Designing a nanobody against a Nocardia MmyB-like protein

The target is the MmyB-like transcription regulator ligand binding domain-containing protein from Nocardia.

Target sequence: MPHTAMVSQSGLRVPTTRSIGEEPRGAELSVLQGFPYPAAYRTPATCDVVATNTAFAEMFPGLEPGTNLLTWMLLDPMARCVLVEWEVEAQLLVQRFRKSVPQAESGRIEEILTLCRRAPDWDRLWGEEIRVPDTAQRLLLVRDAETGLERAMYAHTFGFEAPPRPWLLYTLVPAT

Starting nanobody, numbered sequentially along the chain: EVQLVESGGGLVQAGGSLRLSCVASGIDVSKHVMAWYRQPPGNERDWVATIFRDFIDYADSVKGRFTVSRDNAKNTLYLQMNSLEPEDTATYYCWDANKRIWGQGTLVTVSS

This is the structural model for those sequences.
Amino acid sequence: MPHTAMVSQSGLRVPTTRSIGEEPRGAELSVLQGFPYPAAYRTPATCDVVATNTAFAEMFPGLEPGTNLLTWMLLDPMARCVLVEWEVEAQLLVQRFRKSVPQAESGRIEEILTLCRRAPDWDRLWGEEIRVPDTAQRLLLVRDAETGLERAMYAHTFGFEAPPRPWLLYTLVPAT
Amino acid sequence: EVQLVESGGGLVQAGGSLRLSCVASGIDVSKHVMAWYRQPPGNERDWVATIFRDFIDYADSVKGRFTVSRDNAKNTLYLQMNSLEPEDTATYYCWDANKRIWGQGTLVTVSS
Repeated sequence: MPHTAMVSQSGLRVPTTRSIGEEPRGAELSVLQGFPYPAAYRTPATCDVVATNTAFAEMFPGLEPGTNLLTWMLLDPMARCVLVEWEVEAQLLVQRFRKSVPQAESGRIEEILTLCRRAPDWDRLWGEEIRVPDTAQRLLLVRDAETGLERAMYAHTFGFEAPPRPWLLYTLVPAT
Repeated sequence: EVQLVESGGGLVQAGGSLRLSCVASGIDVSKHVMAWYRQPPGNERDWVATIFRDFIDYADSVKGRFTVSRDNAKNTLYLQMNSLEPEDTATYYCWDANKRIWGQGTLVTVSS
């Protein structure tokens, strides 16, 4: 990403990364909190959690702003409990990260992978691959972390066109 | 004021058994995702086992030797450890994944 068109004020250094304007602010937080389904802002390649609404936080305990989806998936015991098909979800996410390594900032991906190598399933998941139809909207089966009741959800992602943002809106919509 | 208190650690010979307890207050262990972790001397905490309702899972290194269970009337989580090996020497911790709270730990030493 080239240096964005920020007007430099006296003495302000503009970072080469997304440190300025990258956190959600006022209206963007209001959109998220008012979204009618569980929702989060996350980075597209590294899947870092930037912000969540209340429904998302309740559905995925421990997957909080500042955490990472892959490390949560592989290292947090909650992930295996709330994802009914955890093995499939973990495999697909590891495959996604493996394919993203050549295209992403190597330092950030490497930090995530270093933590994930501590996971007991790492070698198996990294070395395997499963096929999923590219166009299929997959059904996510989620188990409530207190009641144990299962719900079927479809995951959707939305980008920000104007203004562009370095995160996506990720949301889960009941399948019925 | 959520509190988790582990007990039952001690010194045991290789091949022996111990049962650890985690008494909880301020939560209902029957409704939370509960886990055991262990921290070998000079190392990081390693996951041992998770229990949530009917779901139970174990680390490969302890499968068949360790059993997690609950006594709901006592609001207590247990870890039964059989066929202990020197590599099982560690401080064992109880973890509530819903509240993100650790207990204080109980030391298990397995001598050869």

Every structure and every effect on binding described here comes from computational prediction of the complex, and none has been measured.

1. What happens when K31H puts a histidine in the nanobody's CDR1? The mutation is predicted to be beneficial. Lys31 only grazes the target's Ala145 and Glu146, and His31 does the same, while the binder's Val33 loses its contact with target Pro77. These contacts do not explain the gain. The His31 design becomes the parent, the best design so far, on which the next mutation is made.

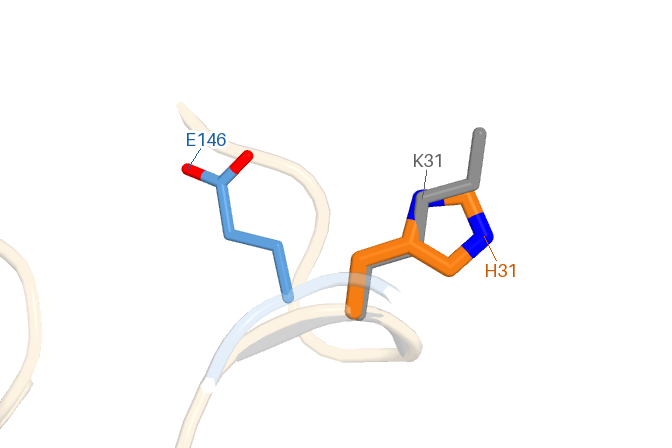
K31H near target Glu146, with the old binder laid onto the new pose, the old side chain in gray, the new one in orange and the target's residues in blue. Here and below, any dashes link polar atoms that lie close in one sampled model; the description keeps to bonds found in a majority of the models.

2. What does D57L, an exchange of acid for hydrocarbon in CDR2, do to the design? Predicted affinity decreases. Asp57 forms a salt bridge with Arg80, on a target helix, whereas Leu57 can only lean against that arginine. The binder moves and its Val33 regains target Pro77, but this apparently does not repay the lost charge pairing. Asp57 stays.

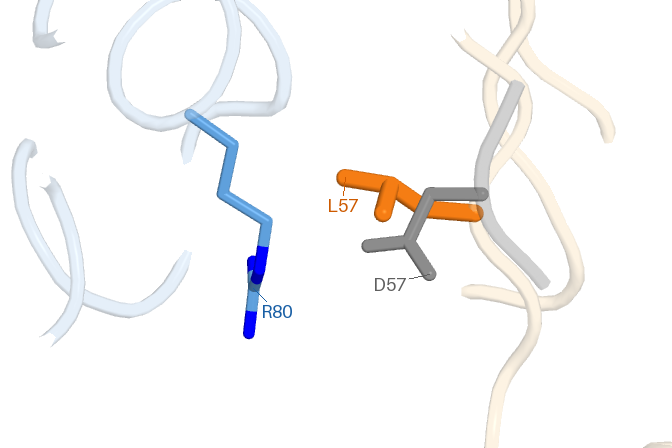
D57L beside target Arg80.

3. How does CDR2 respond to the much shorter side chain of R53T? The variant ranks far worse than the parent. Arg53 hydrogen-bonds to the backbone of the target's Glu146 and Thr147 and also rests against Thr147. Thr53 makes no consistent contact, and the binder settles differently. Threonine may simply be too short to reach this target loop, and it is not kept.

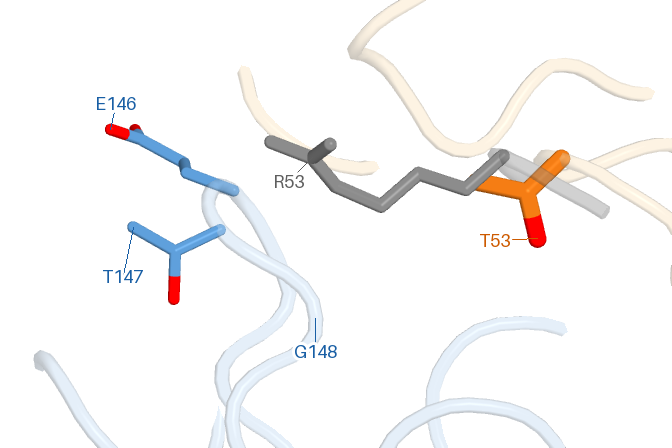
R53T with target Glu146, Thr147 and Gly148.

4. What follows when R100L removes a positive charge from CDR3? The mutation is predicted to be severely damaging. In the parent, Arg100 forms a salt bridge with Asp76, in a target loop. With leucine there, the nanobody can no longer be placed reliably on the target. Leucine has nothing to offer a carboxylate, so the result suggests that this ion pair helps anchor the complex. Arg100 is retained.

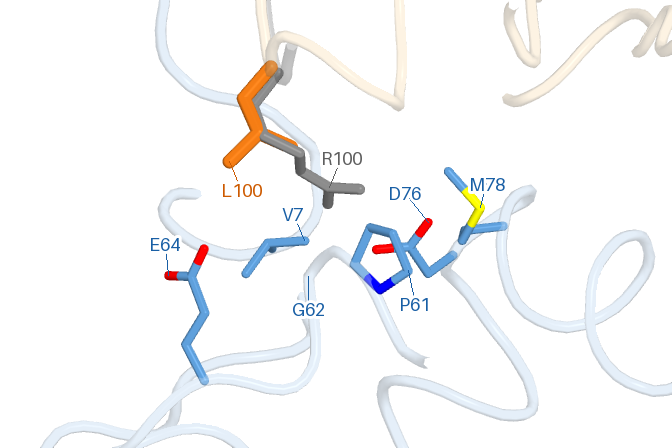
R100L, laid onto the parent's pose, among target residues including Gly62, Glu64 and Asp76.

5. Is one small polar residue equivalent to another, as in the CDR3 mutation N98T? Here the exchange is expected to reduce affinity sharply. Asn98 hydrogen-bonds to the backbone of target Ala145. Thr98 merely brushes the target's Met78 and Glu146, and the binder changes position. Backbone hydrogen bonds demand precise geometry, and threonine's hydroxyl, one bond closer to the main chain, probably cannot stand in for the amide. The parent keeps Asn98.

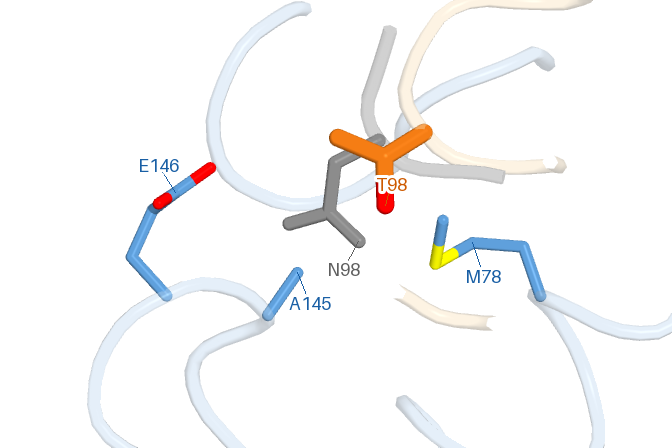
N98T with target Met78, Ala145 and Glu146.

6. What is the effect of V33D, which brings an acid into CDR1? Predicted affinity falls steeply. Val33 sits against Met78 and Cys81, a largely nonpolar patch on a target helix, and the Asp33 variant yields no trustworthy model of the complex. A carboxylate there would probably have to shed water without finding a compensating charge. The mutation is discarded.

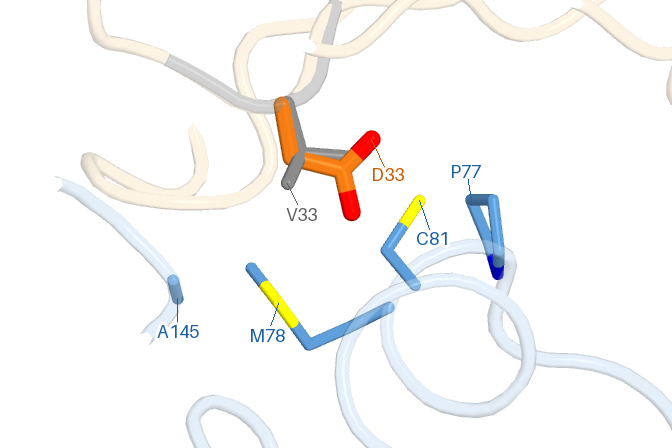
V33D, laid onto the parent's pose, with target Pro77, Met78, Cys81 and Ala145.

7. And what of an acid in CDR2, introduced by F55D? This variant ranks worse. Phe55 lies against the target's Arg80 and Cys81. Asp55 gives up that packing and, with the binder repositioned, forms a salt bridge to Arg143 on a target strand. A new ion pair is not automatically a gain, and this one seems to be worth less than the nonpolar contact it replaces. Phe55 stays in the parent.

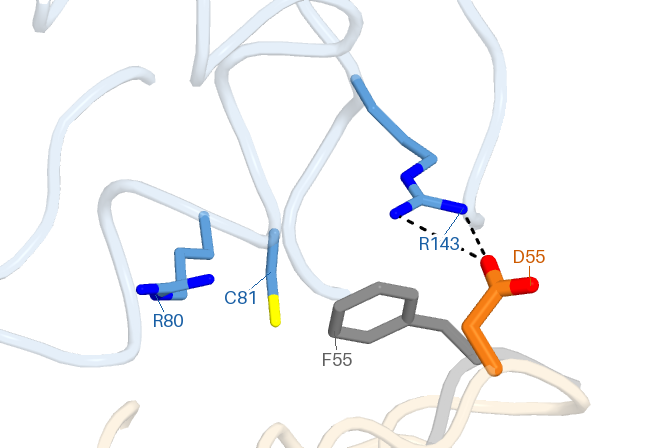
F55D with target Arg80, Cys81 and Arg143.

8. How does a larger aromatic ring fare at the same position, with F55W? It is predicted to be deleterious. Trp55 touches the same target residues as phenylalanine, Arg80 and Cys81, and the binder's Asn98 even gains a contact with target Met78. The contacts alone give no clear reason for the loss, although the binder does move, perhaps to make room for the bulky indole. Tryptophan is not adopted.

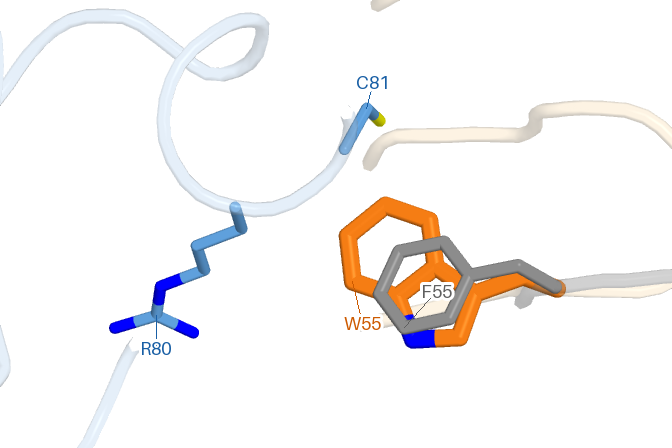
F55W beside target Arg80 and Cys81.

9. What happens with F55E, whose acid is one carbon longer than aspartate? The mutation is expected to reduce affinity greatly. Glu55 loses phenylalanine's contacts with target Arg80 and Cys81 and finds no lasting partner. The binder is displaced, and its Asp57 loses the salt bridge to Arg80 as well. Giving up both packing and an ion pair may be why glutamate does worse than aspartate. The parent is unchanged.

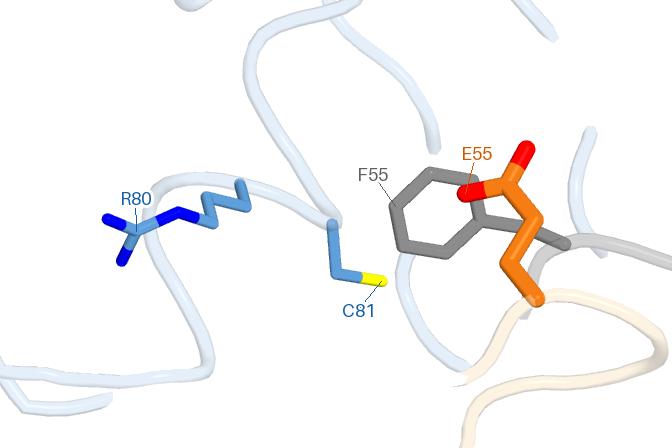
F55E with target Arg80 and Cys81.

10. What does F52T, which trades a CDR2 ring for a small side chain, do? Predicted affinity decreases. Phe52 spans the target's helix residue Cys81 and a stretch of strand and loop comprising Arg143, Ala145, Glu146 and Gly148. Thr52 holds on to none of them. In the altered pose, the binder's Val33 meets target Pro77, its Asn98 meets Met78, and its Asp54 forms a salt bridge with Arg143. These scattered additions evidently do not replace one broadly seated ring, so Phe52 remains.

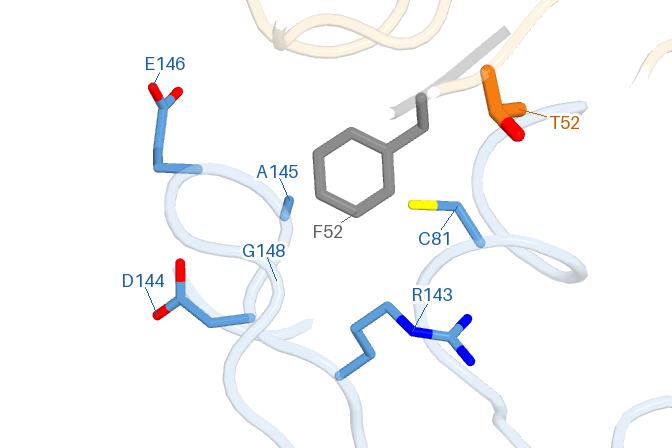
F52T with target Cys81, Arg143, Ala145, Glu146 and Gly148.

11. How does an amide compare with arginine in the CDR2 mutation R53N? It ranks worse, though the drop is smaller than for threonine. Asn53 keeps none of arginine's contacts with target Glu146 and Thr147, and the binder rearranges. Its Val33 and Ala97 pick up target Pro77 and Met78, but its Phe52 loses Ala145, its Phe55 loses Cys81, and its Asp57 comes close to the like-charged target Asp121. Short polar side chains seem to suit position 53 poorly, and this one is also set aside.

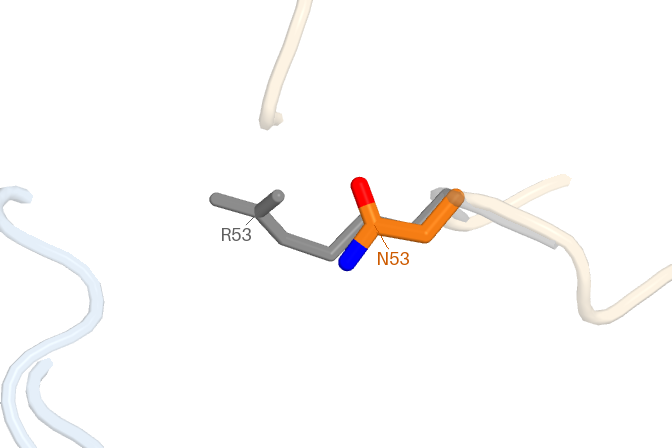
R53N, with the old binder laid onto the new pose and no target residue close enough to be drawn.

12. What about an amide at the neighbouring position, F52N? It is predicted to be strongly deleterious. Of the broad target surface that Phe52 covers, Asn52 keeps only Cys81. The binder moves, and two hydrogen bonds to the target backbone disappear, from Arg53 to Thr147 and from Asn98 to Ala145. Together with round 10, this suggests that the ring both supplies contact and holds the binder in register with the target loop. Phe52 is kept.

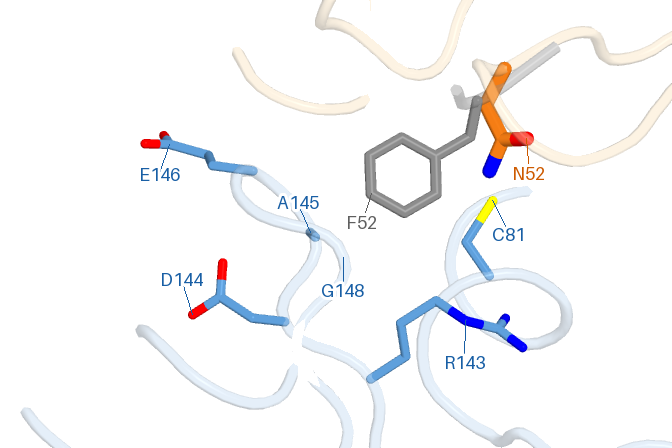
F52N with target Cys81, Arg143, Ala145, Glu146 and Gly148.

13. How does CDR3 take a nonpolar side chain, with N98V? The variant ranks far below the parent. Valine's side chain cannot make the hydrogen bond that Asn98 forms with the backbone of target Ala145, and no dependable binding arrangement emerges. Threonine and valine both lack the amide and both branch next to the main chain, so either feature could contribute to their losses. Asn98 stays.

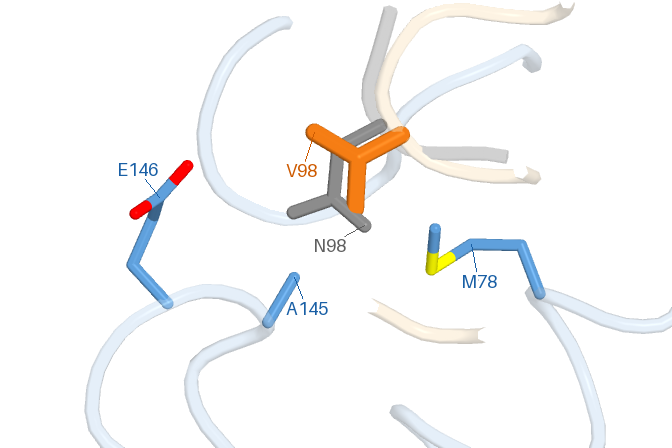
N98V with target Met78, Ala145 and Glu146.

14. What happens when R53L replaces the CDR2 arginine with leucine? Predicted affinity increases. Arginine's hydrogen bonds to the backbone of target Glu146 and Thr147 are gone, and Leu53 only skims Glu146, Thr147 and Gly148. Those bonds are therefore dispensable in the model, and their loss alone cannot account for rounds 3 and 11. Perhaps leucine preserves some of the bulk and nonpolar character of arginine's stem, which threonine and asparagine do not, but such light contacts leave the gain unexplained. The new parent carries K31H and R53L.

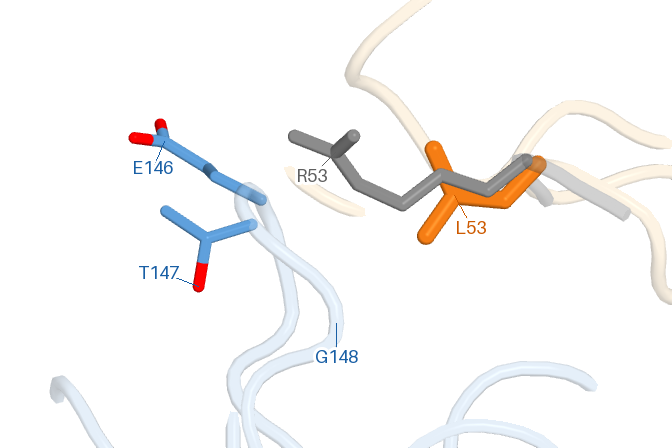
R53L beside target Glu146, Thr147 and Gly148.

15. Does it matter which ring occupies CDR1 position 31, as H31F asks? It does, for the mutation is predicted to be highly damaging. In the current parent, His31 hydrogen-bonds to the backbone of target Glu146, a bond not seen in round 1. Phenylalanine has no ring nitrogen to make it, and the variant's placement on the target becomes uncertain. Histidine's polarity or its smaller size probably matters here, and it is retained.

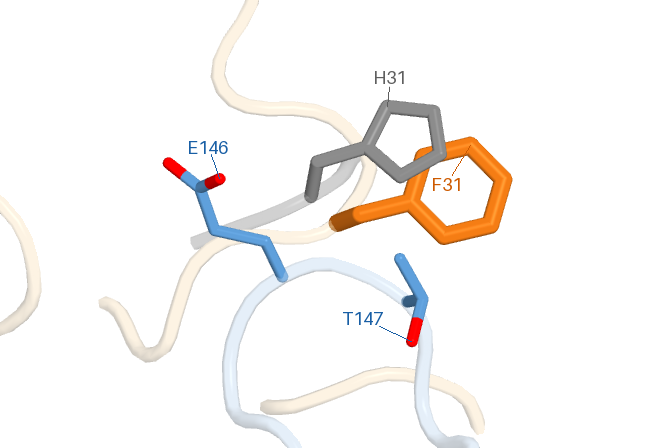
H31F with target Glu146 and Thr147.

16. What does a flexible, sulfur-containing side chain do in CDR2, with F55M? It is expected to enhance affinity. Where Phe55 rests on the target's Arg80 and Cys81, Met55 lies against Arg143 instead. Aspartate also reaches Arg143 in round 7, on an earlier parent, so reaching it is not sufficient. A plausible reading is that methionine offers nonpolar contact without the charge of the acids or the rigid bulk of tryptophan. F55M joins K31H and R53L in the parent.

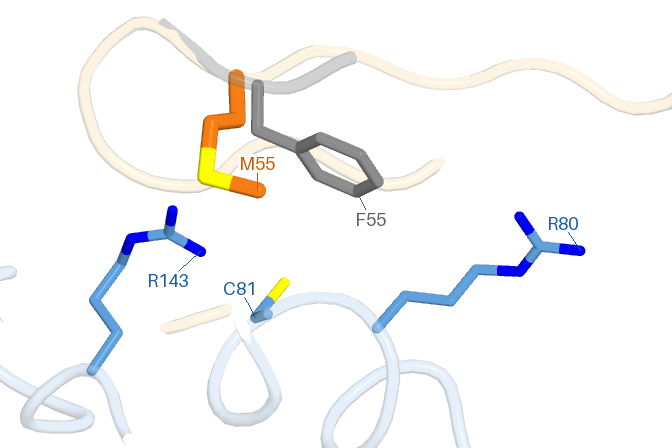
F55M with target Arg80, Cys81 and Arg143.

17. How does CDR1 respond to V33P, which swaps one small nonpolar residue for another? The variant ranks far worse. Val33 nestles against target Met78 and Cys81, while with Pro33 the prediction gives no credible docked arrangement. Proline restricts the main chain and removes its amide hydrogen, which may distort this part of the nanobody. Taken with round 6, the result suggests that both the chemistry and the shape of valine count. Val33 stays.

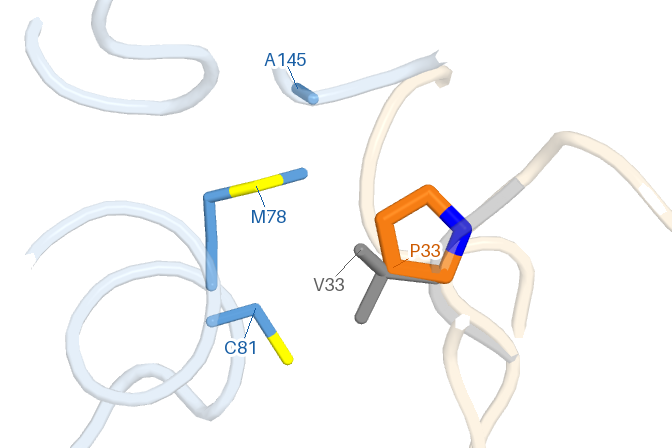
V33P, laid onto the parent's pose, with target Met78, Cys81 and Ala145.

18. What is the effect of an aromatic ring in CDR3, placed by R100F? Predicted affinity decreases sharply. In this parent, Arg100 touches target Gly62 as well as forming its salt bridge with Asp76. Phe100 keeps Gly62 and meets target Arg13 as the binder reorients, but the salt bridge is lost. As with leucine, a nonpolar side chain appears to be no substitute for the charge, and the mutation is dropped.

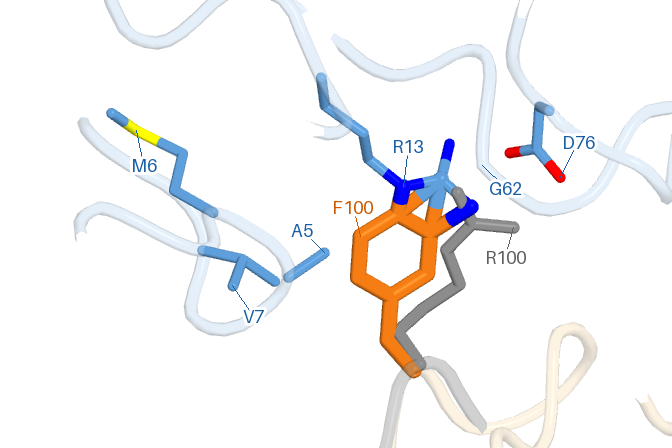
R100F, with the old binder laid onto the new pose, among target residues including Arg13, Gly62 and Asp76.

The best design overall carries K31H, R53L and F55M. It ranks far better than the starting nanobody, and its interface is predicted with confidence.

Final sequence: EVQLVESGGGLVQAGGSLRLSCVASGIDVSHHVMAWYRQPPGNERDWVATIFLDMIDYADSVKGRFTVSRDNAKNTLYLQMNSLEPEDTATYYCWDANKRIWGQGTLVTVSS

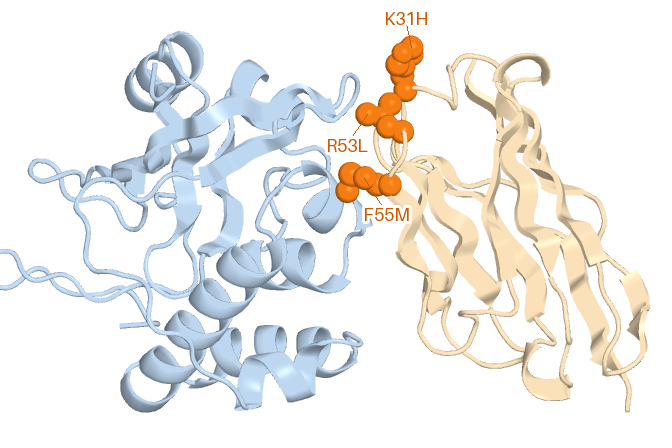
The whole final complex, with the target in pale blue, the binder in pale orange and the side chains that differ from the start as orange spheres.

What, then, does this target want from a binder? The predictions favor nonpolar cover for the helical patch formed by its Pro77, Met78 and Cys81, supplied by the binder's Val33, the methyl-bearing Thr50 and Trp95. They favor a broad ring, Phe52, bridging from that patch to the target's Arg143 to Gly148 segment, and an amide, Asn98, bonded to the backbone of target Ala145. Salt bridges complete the interface, from binder Arg100 to target Asp76, Asp57 to Arg80, and framework Glu44 to Arg118. Of these binder positions, 44, 50 and 95 are untested by mutation.

Around this core, the predictions prefer histidine at binder position 31, leucine at 53 and methionine at 55, although their contacts only partly explain why. They disfavor an acid or proline at 33, small polar residues at 52 and 53, acids or tryptophan at 55, phenylalanine at 31, threonine or valine at 98, and nonpolar replacements for the charges at 57 and 100.